Engineer: The target is a bacterial DUF3126 domain-containing protein: MNPYEIKKLNVYFKRMFGSGIDIKPRVNQTDSVEVFINSEFIGLIYKDDEDGEISYNFSMSILNDDL
The starting nanobody, numbered sequentially along its chain, is: QVQLVESGGGLVQAGGSLRLSCGASGTTLPPYYMGWYRQASGKQRELVASIRIYGSTYYADSVKGRFTISRDNAKNTVYLQMNSLKPEDTAVYYCKATLVYGRQVYAYWGQGTQVTVSS

Here is the predicted structure of the unmutated complex.
Amino acid sequence: MNPYEIKKLNVYFKRMFGSGIDIKPRVNQTDSVEVFINSEFIGLIYKDDEDGEISYNFSMSILNDDL
Amino acid sequence: QVQLVESGGGLVQAGGSLRLSCGASGTTLPPYYMGWYRQASGKQRELVASIRIYGSTYYADSVKGRFTISRDNAKNTVYLQMNSLKPEDTAVYYCKATLVYGRQVYAYWGQGTQVTVSS
């Protein structure tokens, strides 16, 4: 993912989830980025470029003990 | 089956030191992200320190300069060195790890270890 895509994802996620969101590039990984809220790592966003259509998938694990 | 096991808790006098360990078993994959959390009686669990797989760290303001997080990927273990301990550091300390397999993210909690700091 390029810096422009990361900037747009930051704007989108902050609008959806609040100003505590921070989206950071991964070391040596170009198809995914790290998602933080209030300095806590919560998951990854992967770019999906299948069939000429671009989408982004957010993966987060939610544990029963956190509910 | 992945399990996190904390150790190194106990009773210590104010000004003392403890080293907590969190070992991950049931996987050879080093955790992508590991964090130490604590929960004092009657309070919410809080993030104390964390470390990413490539060594980048975070510390809560309340522990900066006193606590150091480190990791040994060969042993799948993360450490929390706690120096200059204060009574307000008394809590159950929990380890949380996040593993990444392909595009999937998996998180795990440890069982907790008690740290008690006496005046």
How does it sit?

Analyst: Every structure and binding effect here is computed rather than measured. The nanobody lies across the target's strands. Its Y32, Y33 and T98 gather around target F41, its Y37 and K96 engage target E40, and its CDR3 runs past target L44, Y46 and S61.

Engineer: What does R52->I/Y58->L in CDR2 with V105->Y in CDR3 do?

Analyst: Predicted binding is much weaker, and no reliable pose emerges. Binder R52 loses the charge that pairs it with target E34, Y58 loses its ring beside target S39, and tyrosine may crowd valine's place against target L44 and S59. Any of these could be responsible.

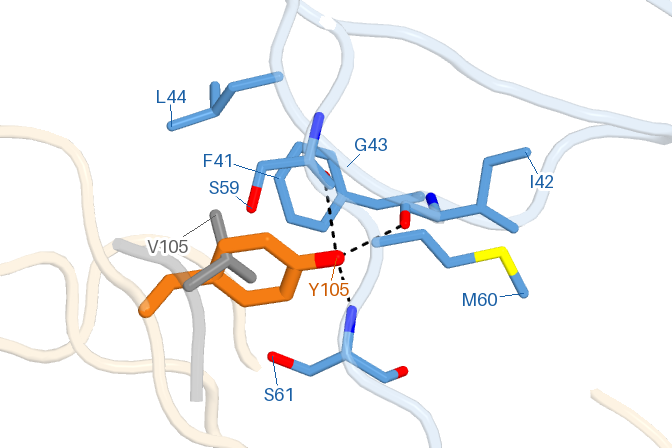
V105->Y near target L44, S59 and S61, with the old side chain gray, the new one orange and target residues blue. Each close-up shows one of several predicted models, with close polar atoms joined by dashes; only those that persist from model to model count as bonds in the text.

Engineer: And Y54->F/R103->G/Q104->L, again in CDR2 and CDR3?

Analyst: It is computed to be highly unfavorable, with the placement uncertain. In the parent sequence, Y54 touches target V27, R103 meets target Y46 and forms a salt bridge with D31, and Q104 grazes target S59. Glycine removes that bridge and may loosen the loop, but the mutations cannot be separated.

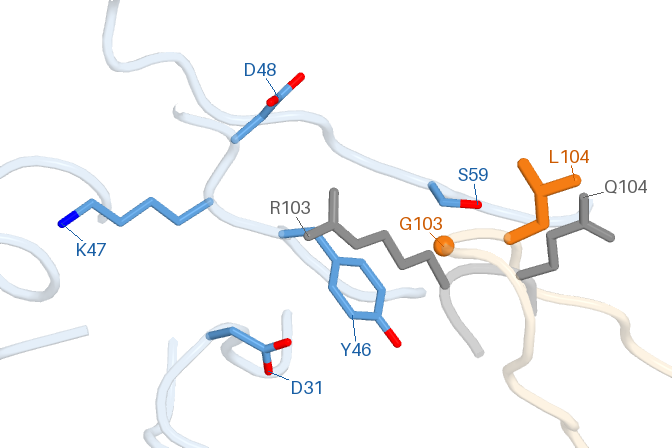
R103->G/Q104->L near target D31, Y46 and S59.

Engineer: What about T98->I in CDR3?

Analyst: It is predicted to be beneficial, and this variant becomes the parent sequence. Both residues contact target F41. Isoleucine keeps threonine's branched shape but replaces the hydroxyl with hydrocarbon, which probably suits the aromatic ring better.

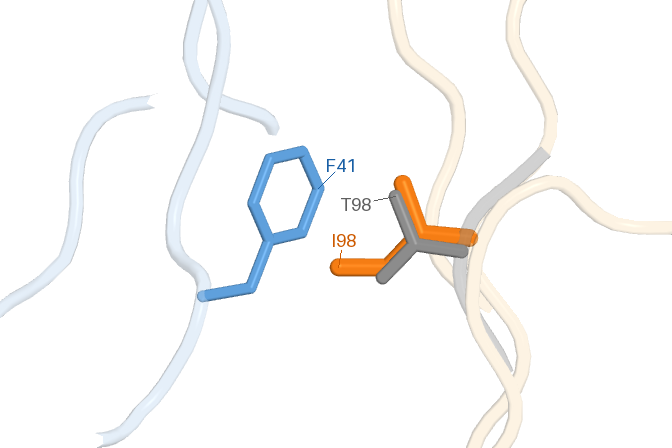
T98->I beside target F41.

Engineer: How does R103->P fare?

Analyst: It is predicted to be neutral and is not kept. In this parent sequence the arginine contacts target Y46 without the D31 salt bridge, and proline preserves that contact, so the charge appears dispensable.

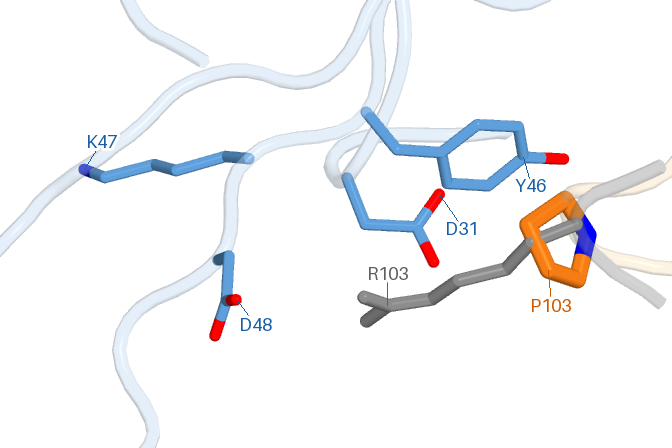
R103->P near target D31 and Y46.

Engineer: What about Y32->F/Y58->K/Y106->R, one in each CDR?

Analyst: The variant is far inferior by the score and has no dependable pose. Phenylalanine cannot make Y32's hydrogen bonds to target R26 and E34. Positive charges also replace the rings that touch target S39 and brush S61, so the cause is unresolved.

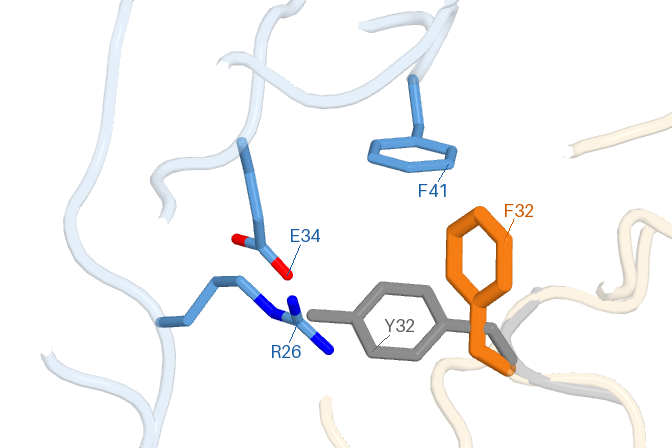
Y32->F near target R26, E34 and F41, with the variant overlaid on the parent's pose.

Engineer: And A107->Y in CDR3?

Analyst: It is predicted to be strongly deleterious, leaving the binding mode unclear. The alanine touches target L63, and its backbone hydrogen-bonds to target S61. A large ring may be hard to accommodate in this parent sequence.

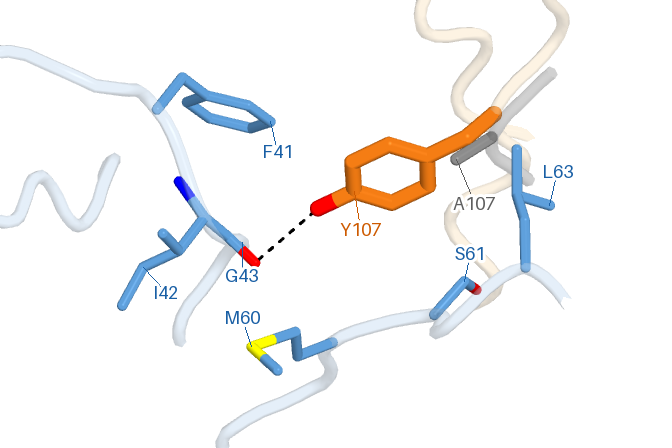
A107->Y near target I42, S61 and L63.

Engineer: What does R103->Q do?

Analyst: Predicted binding is essentially unchanged, so the parent sequence stays. Glutamine rests against target Y46 as arginine and proline do, suggesting that this contact tolerates quite different side chains.

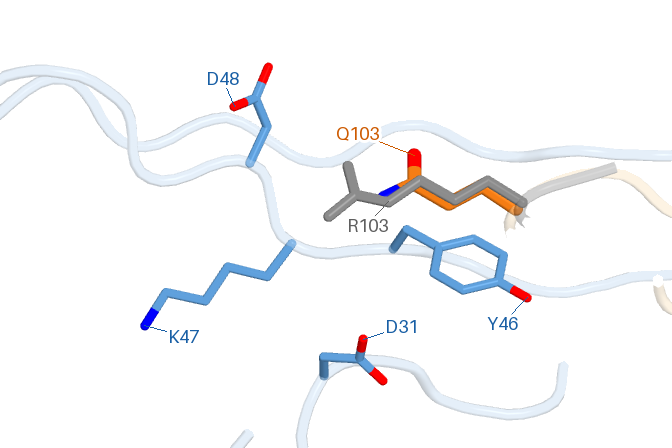
R103->Q near target D31 and Y46.

Engineer: And Y58->Q?

Analyst: It is computed to be unfavorable, and the pose becomes doubtful. The tyrosine lies against target S39, and flexible glutamine may be a poor substitute for its broad, flat surface.

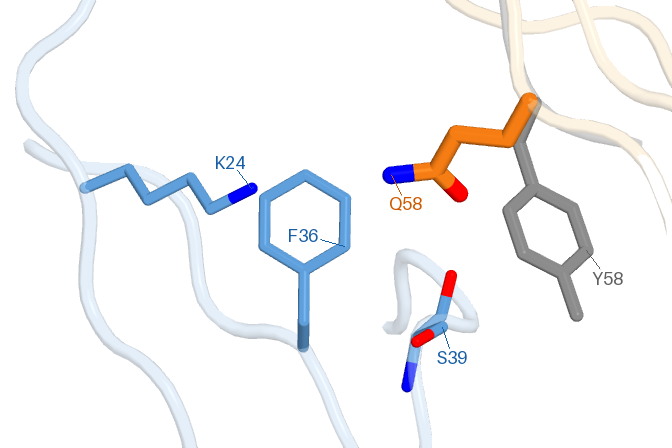
Y58->Q near target F36 and S39.

Engineer: What about Y32->F by itself?

Analyst: Predicted binding is much weaker, with no trustworthy placement. The ring that meets target R26, E34 and F41 remains, and only the hydroxyl goes. That points to its hydrogen bonds with R26 and E34 as an anchor, and this mutation could alone account for the earlier triple's loss.

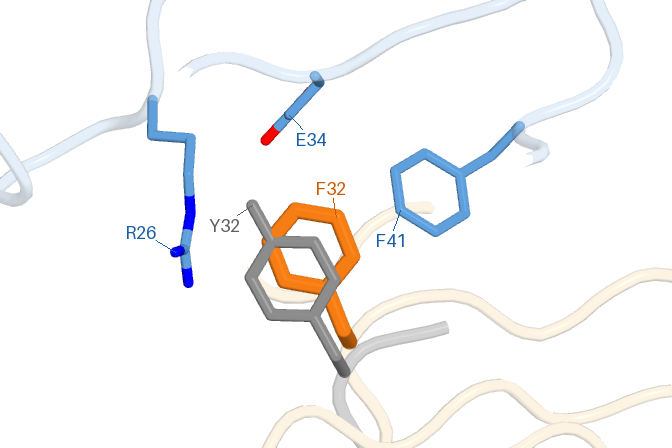
Y32->F beside target R26, E34 and F41.

Engineer: How about Y108->S at the end of CDR3?

Analyst: It is computed to be neutral and is not carried forward. Either residue only skims target L63, so the ring seems to contribute little here. Binder W109 gains contact with target D66, without evident benefit.

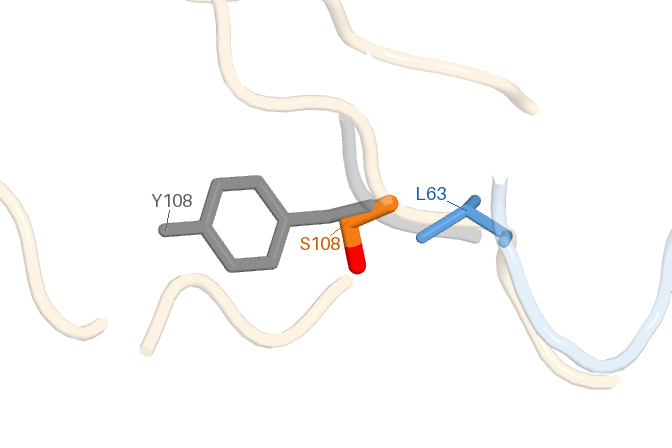
Y108->S near target L63.

Engineer: And I98->L?

Analyst: It is inferior by the score. Leucine still touches target F41, so the contacts do not explain the drop. The two residues are isomers, and isoleucine's branch near the backbone may simply fit better.

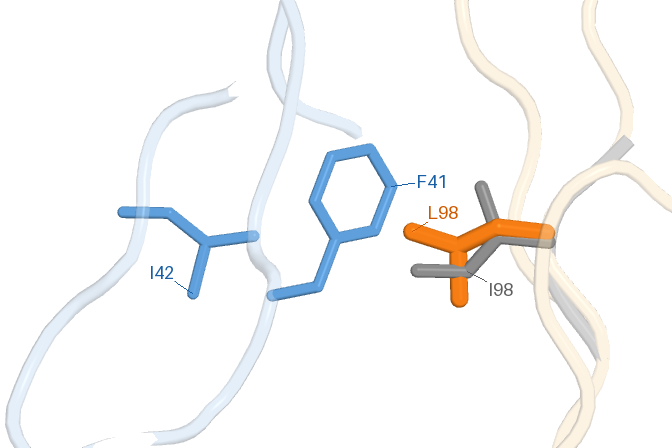
I98->L near target F41 and I42.

Engineer: What does Y33->M/Y54->W/V105->I do across the three CDRs?

Analyst: It is predicted to be deleterious, and the model cannot place it with confidence. Y33 gives up its ring against target F41. Larger residues replace Y54, beside target V27, and V105, now against target L44 and S59 through S61. Lost aromatic contact or crowding could each contribute.

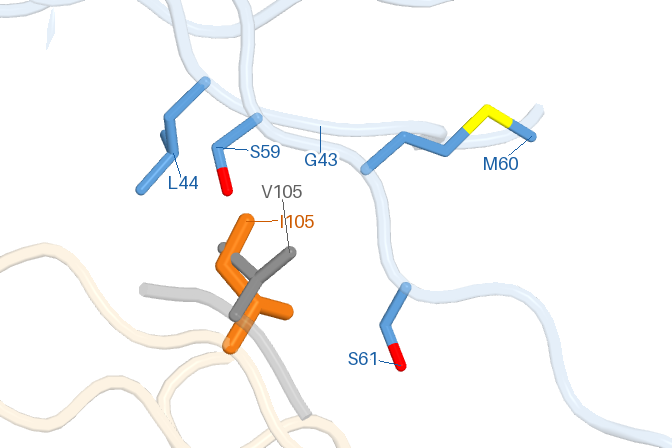
V105->I near target L44, S59, M60 and S61.

Engineer: What about R52->M/R103->P/A107->Y?

Analyst: Predicted binding is stronger, and all three enter the parent sequence. M52 contacts target F41, abandoning arginine's contact with F36 and salt bridge to E34. Binder Y54 leaves target V27 and hydrogen-bonds to E34 instead. P103 stays against target Y46.

Y107 lies against target I42 and M60, hydrogen-bonds to the I42 backbone, and pairs its own backbone with that of S61. Binder V105 also gains a backbone bond to S61 but leaves S59, while W109 leaves target L63. Alone, A107->Y is strongly deleterious and R103->P neutral, so the tyrosine's effect evidently depends on its companions. No single mutation can take the credit.

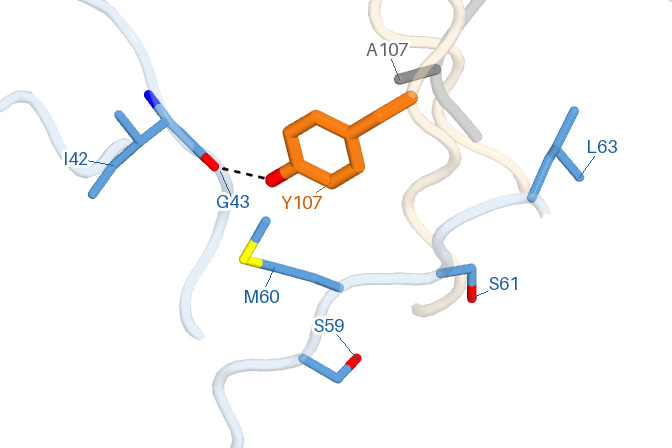
A107->Y near target I42, M60 and S61.

Engineer: And G102->E in CDR3?

Analyst: It is computed to be highly favorable and joins the parent sequence. Glycine offers only a backbone hydrogen bond to target Y46. Glutamate hydrogen-bonds to Y46, rests against it and forms a salt bridge with target R26, which likely secures the loop tip. Binder W109 also gains a backbone bond to target D66.

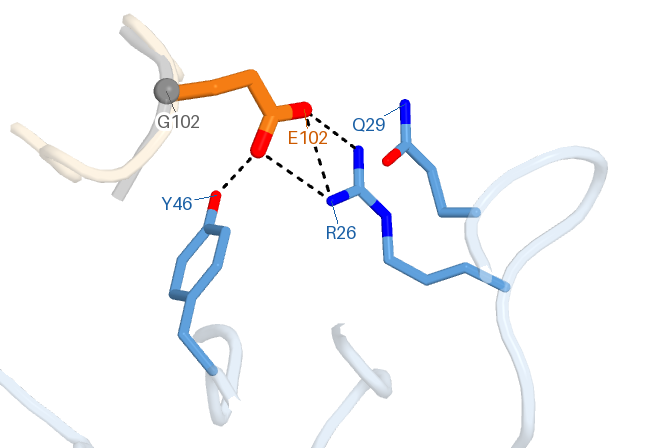
G102->E near target R26, Q29 and Y46.

Engineer: How does I98->M fare?

Analyst: It is predicted to be severely deleterious. Methionine reaches target I42 as well as F41, and a few contacts appear elsewhere. However, binder Y107 loses its packing with I42, Y106 loses contact with target S61, and V105 loses its backbone pairing with S61. The longer, unbranched chain seems to push CDR3 out of position.

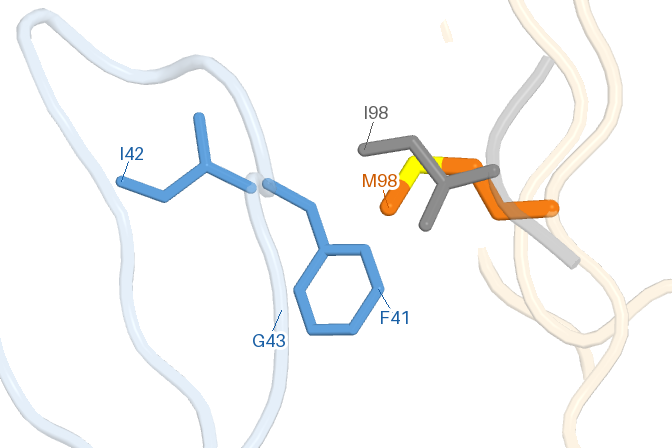
I98->M near target F41, I42 and G43.

Engineer: And M52->I?

Analyst: Predicted binding is weaker, so methionine stays. Isoleucine touches target F36 in addition to F41, but binder Y54 returns to target V27 and loses its hydrogen bond to E34. That probably leaves the acid without a useful partner.

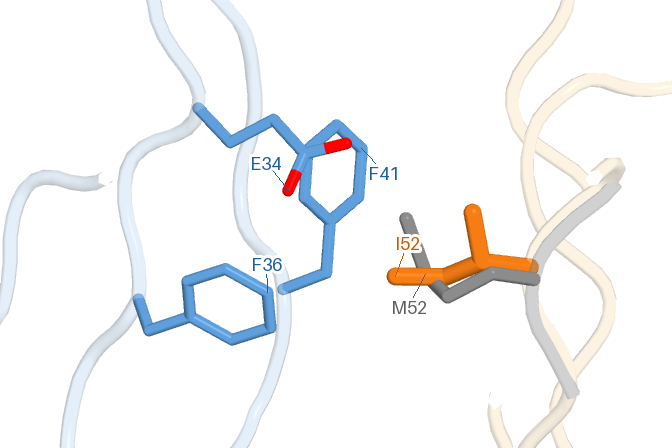
M52->I near target E34, F36 and F41.

Engineer: Which design is best overall?

Analyst: The one carrying R52->M/T98->I/G102->E/R103->P/A107->Y, which has a confidently modelled interface and is far superior to the start by the score: QVQLVESGGGLVQAGGSLRLSCGASGTTLPPYYMGWYRQASGKQRELVASIMIYGSTYYADSVKGRFTISRDNAKNTVYLQMNSLKPEDTAVYYCKAILVYEPQVYYYWGQGTQVTVSS

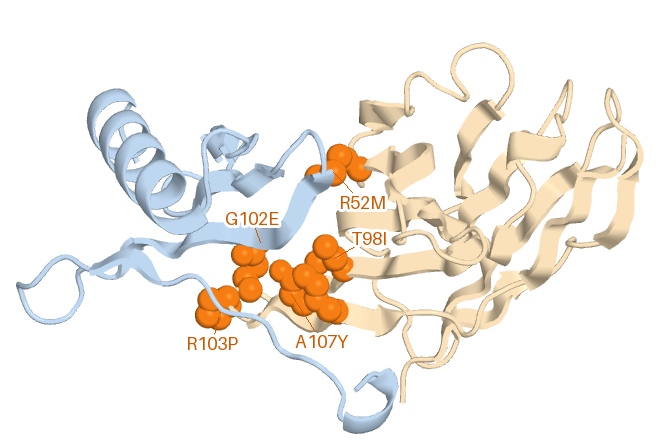
The final complex, with the target pale blue, the binder pale orange and side chains that differ from the start as orange spheres.

Engineer: What does this target want from a binder?

Analyst: The predictions favor nonpolar cover for target F41, with isoleucine at binder position 98 and methionine over isoleucine at 52. Around that patch they favor polar partners: binder Y32 for target R26 and E34, Y54 for E34, and E102 for R26 and Y46. Binder Y37 and K96 hold target E40, though neither is varied. CDR3 pairs its backbone with target S61, and Y107 is favored only in the company of M52 and P103.

Binder positions 103 and 108 look tolerant. The predictions argue against removing Y32's hydroxyl, replacing Y58 with glutamine, putting leucine or methionine at 98, and adding contacts that displace neighboring hydrogen bonds.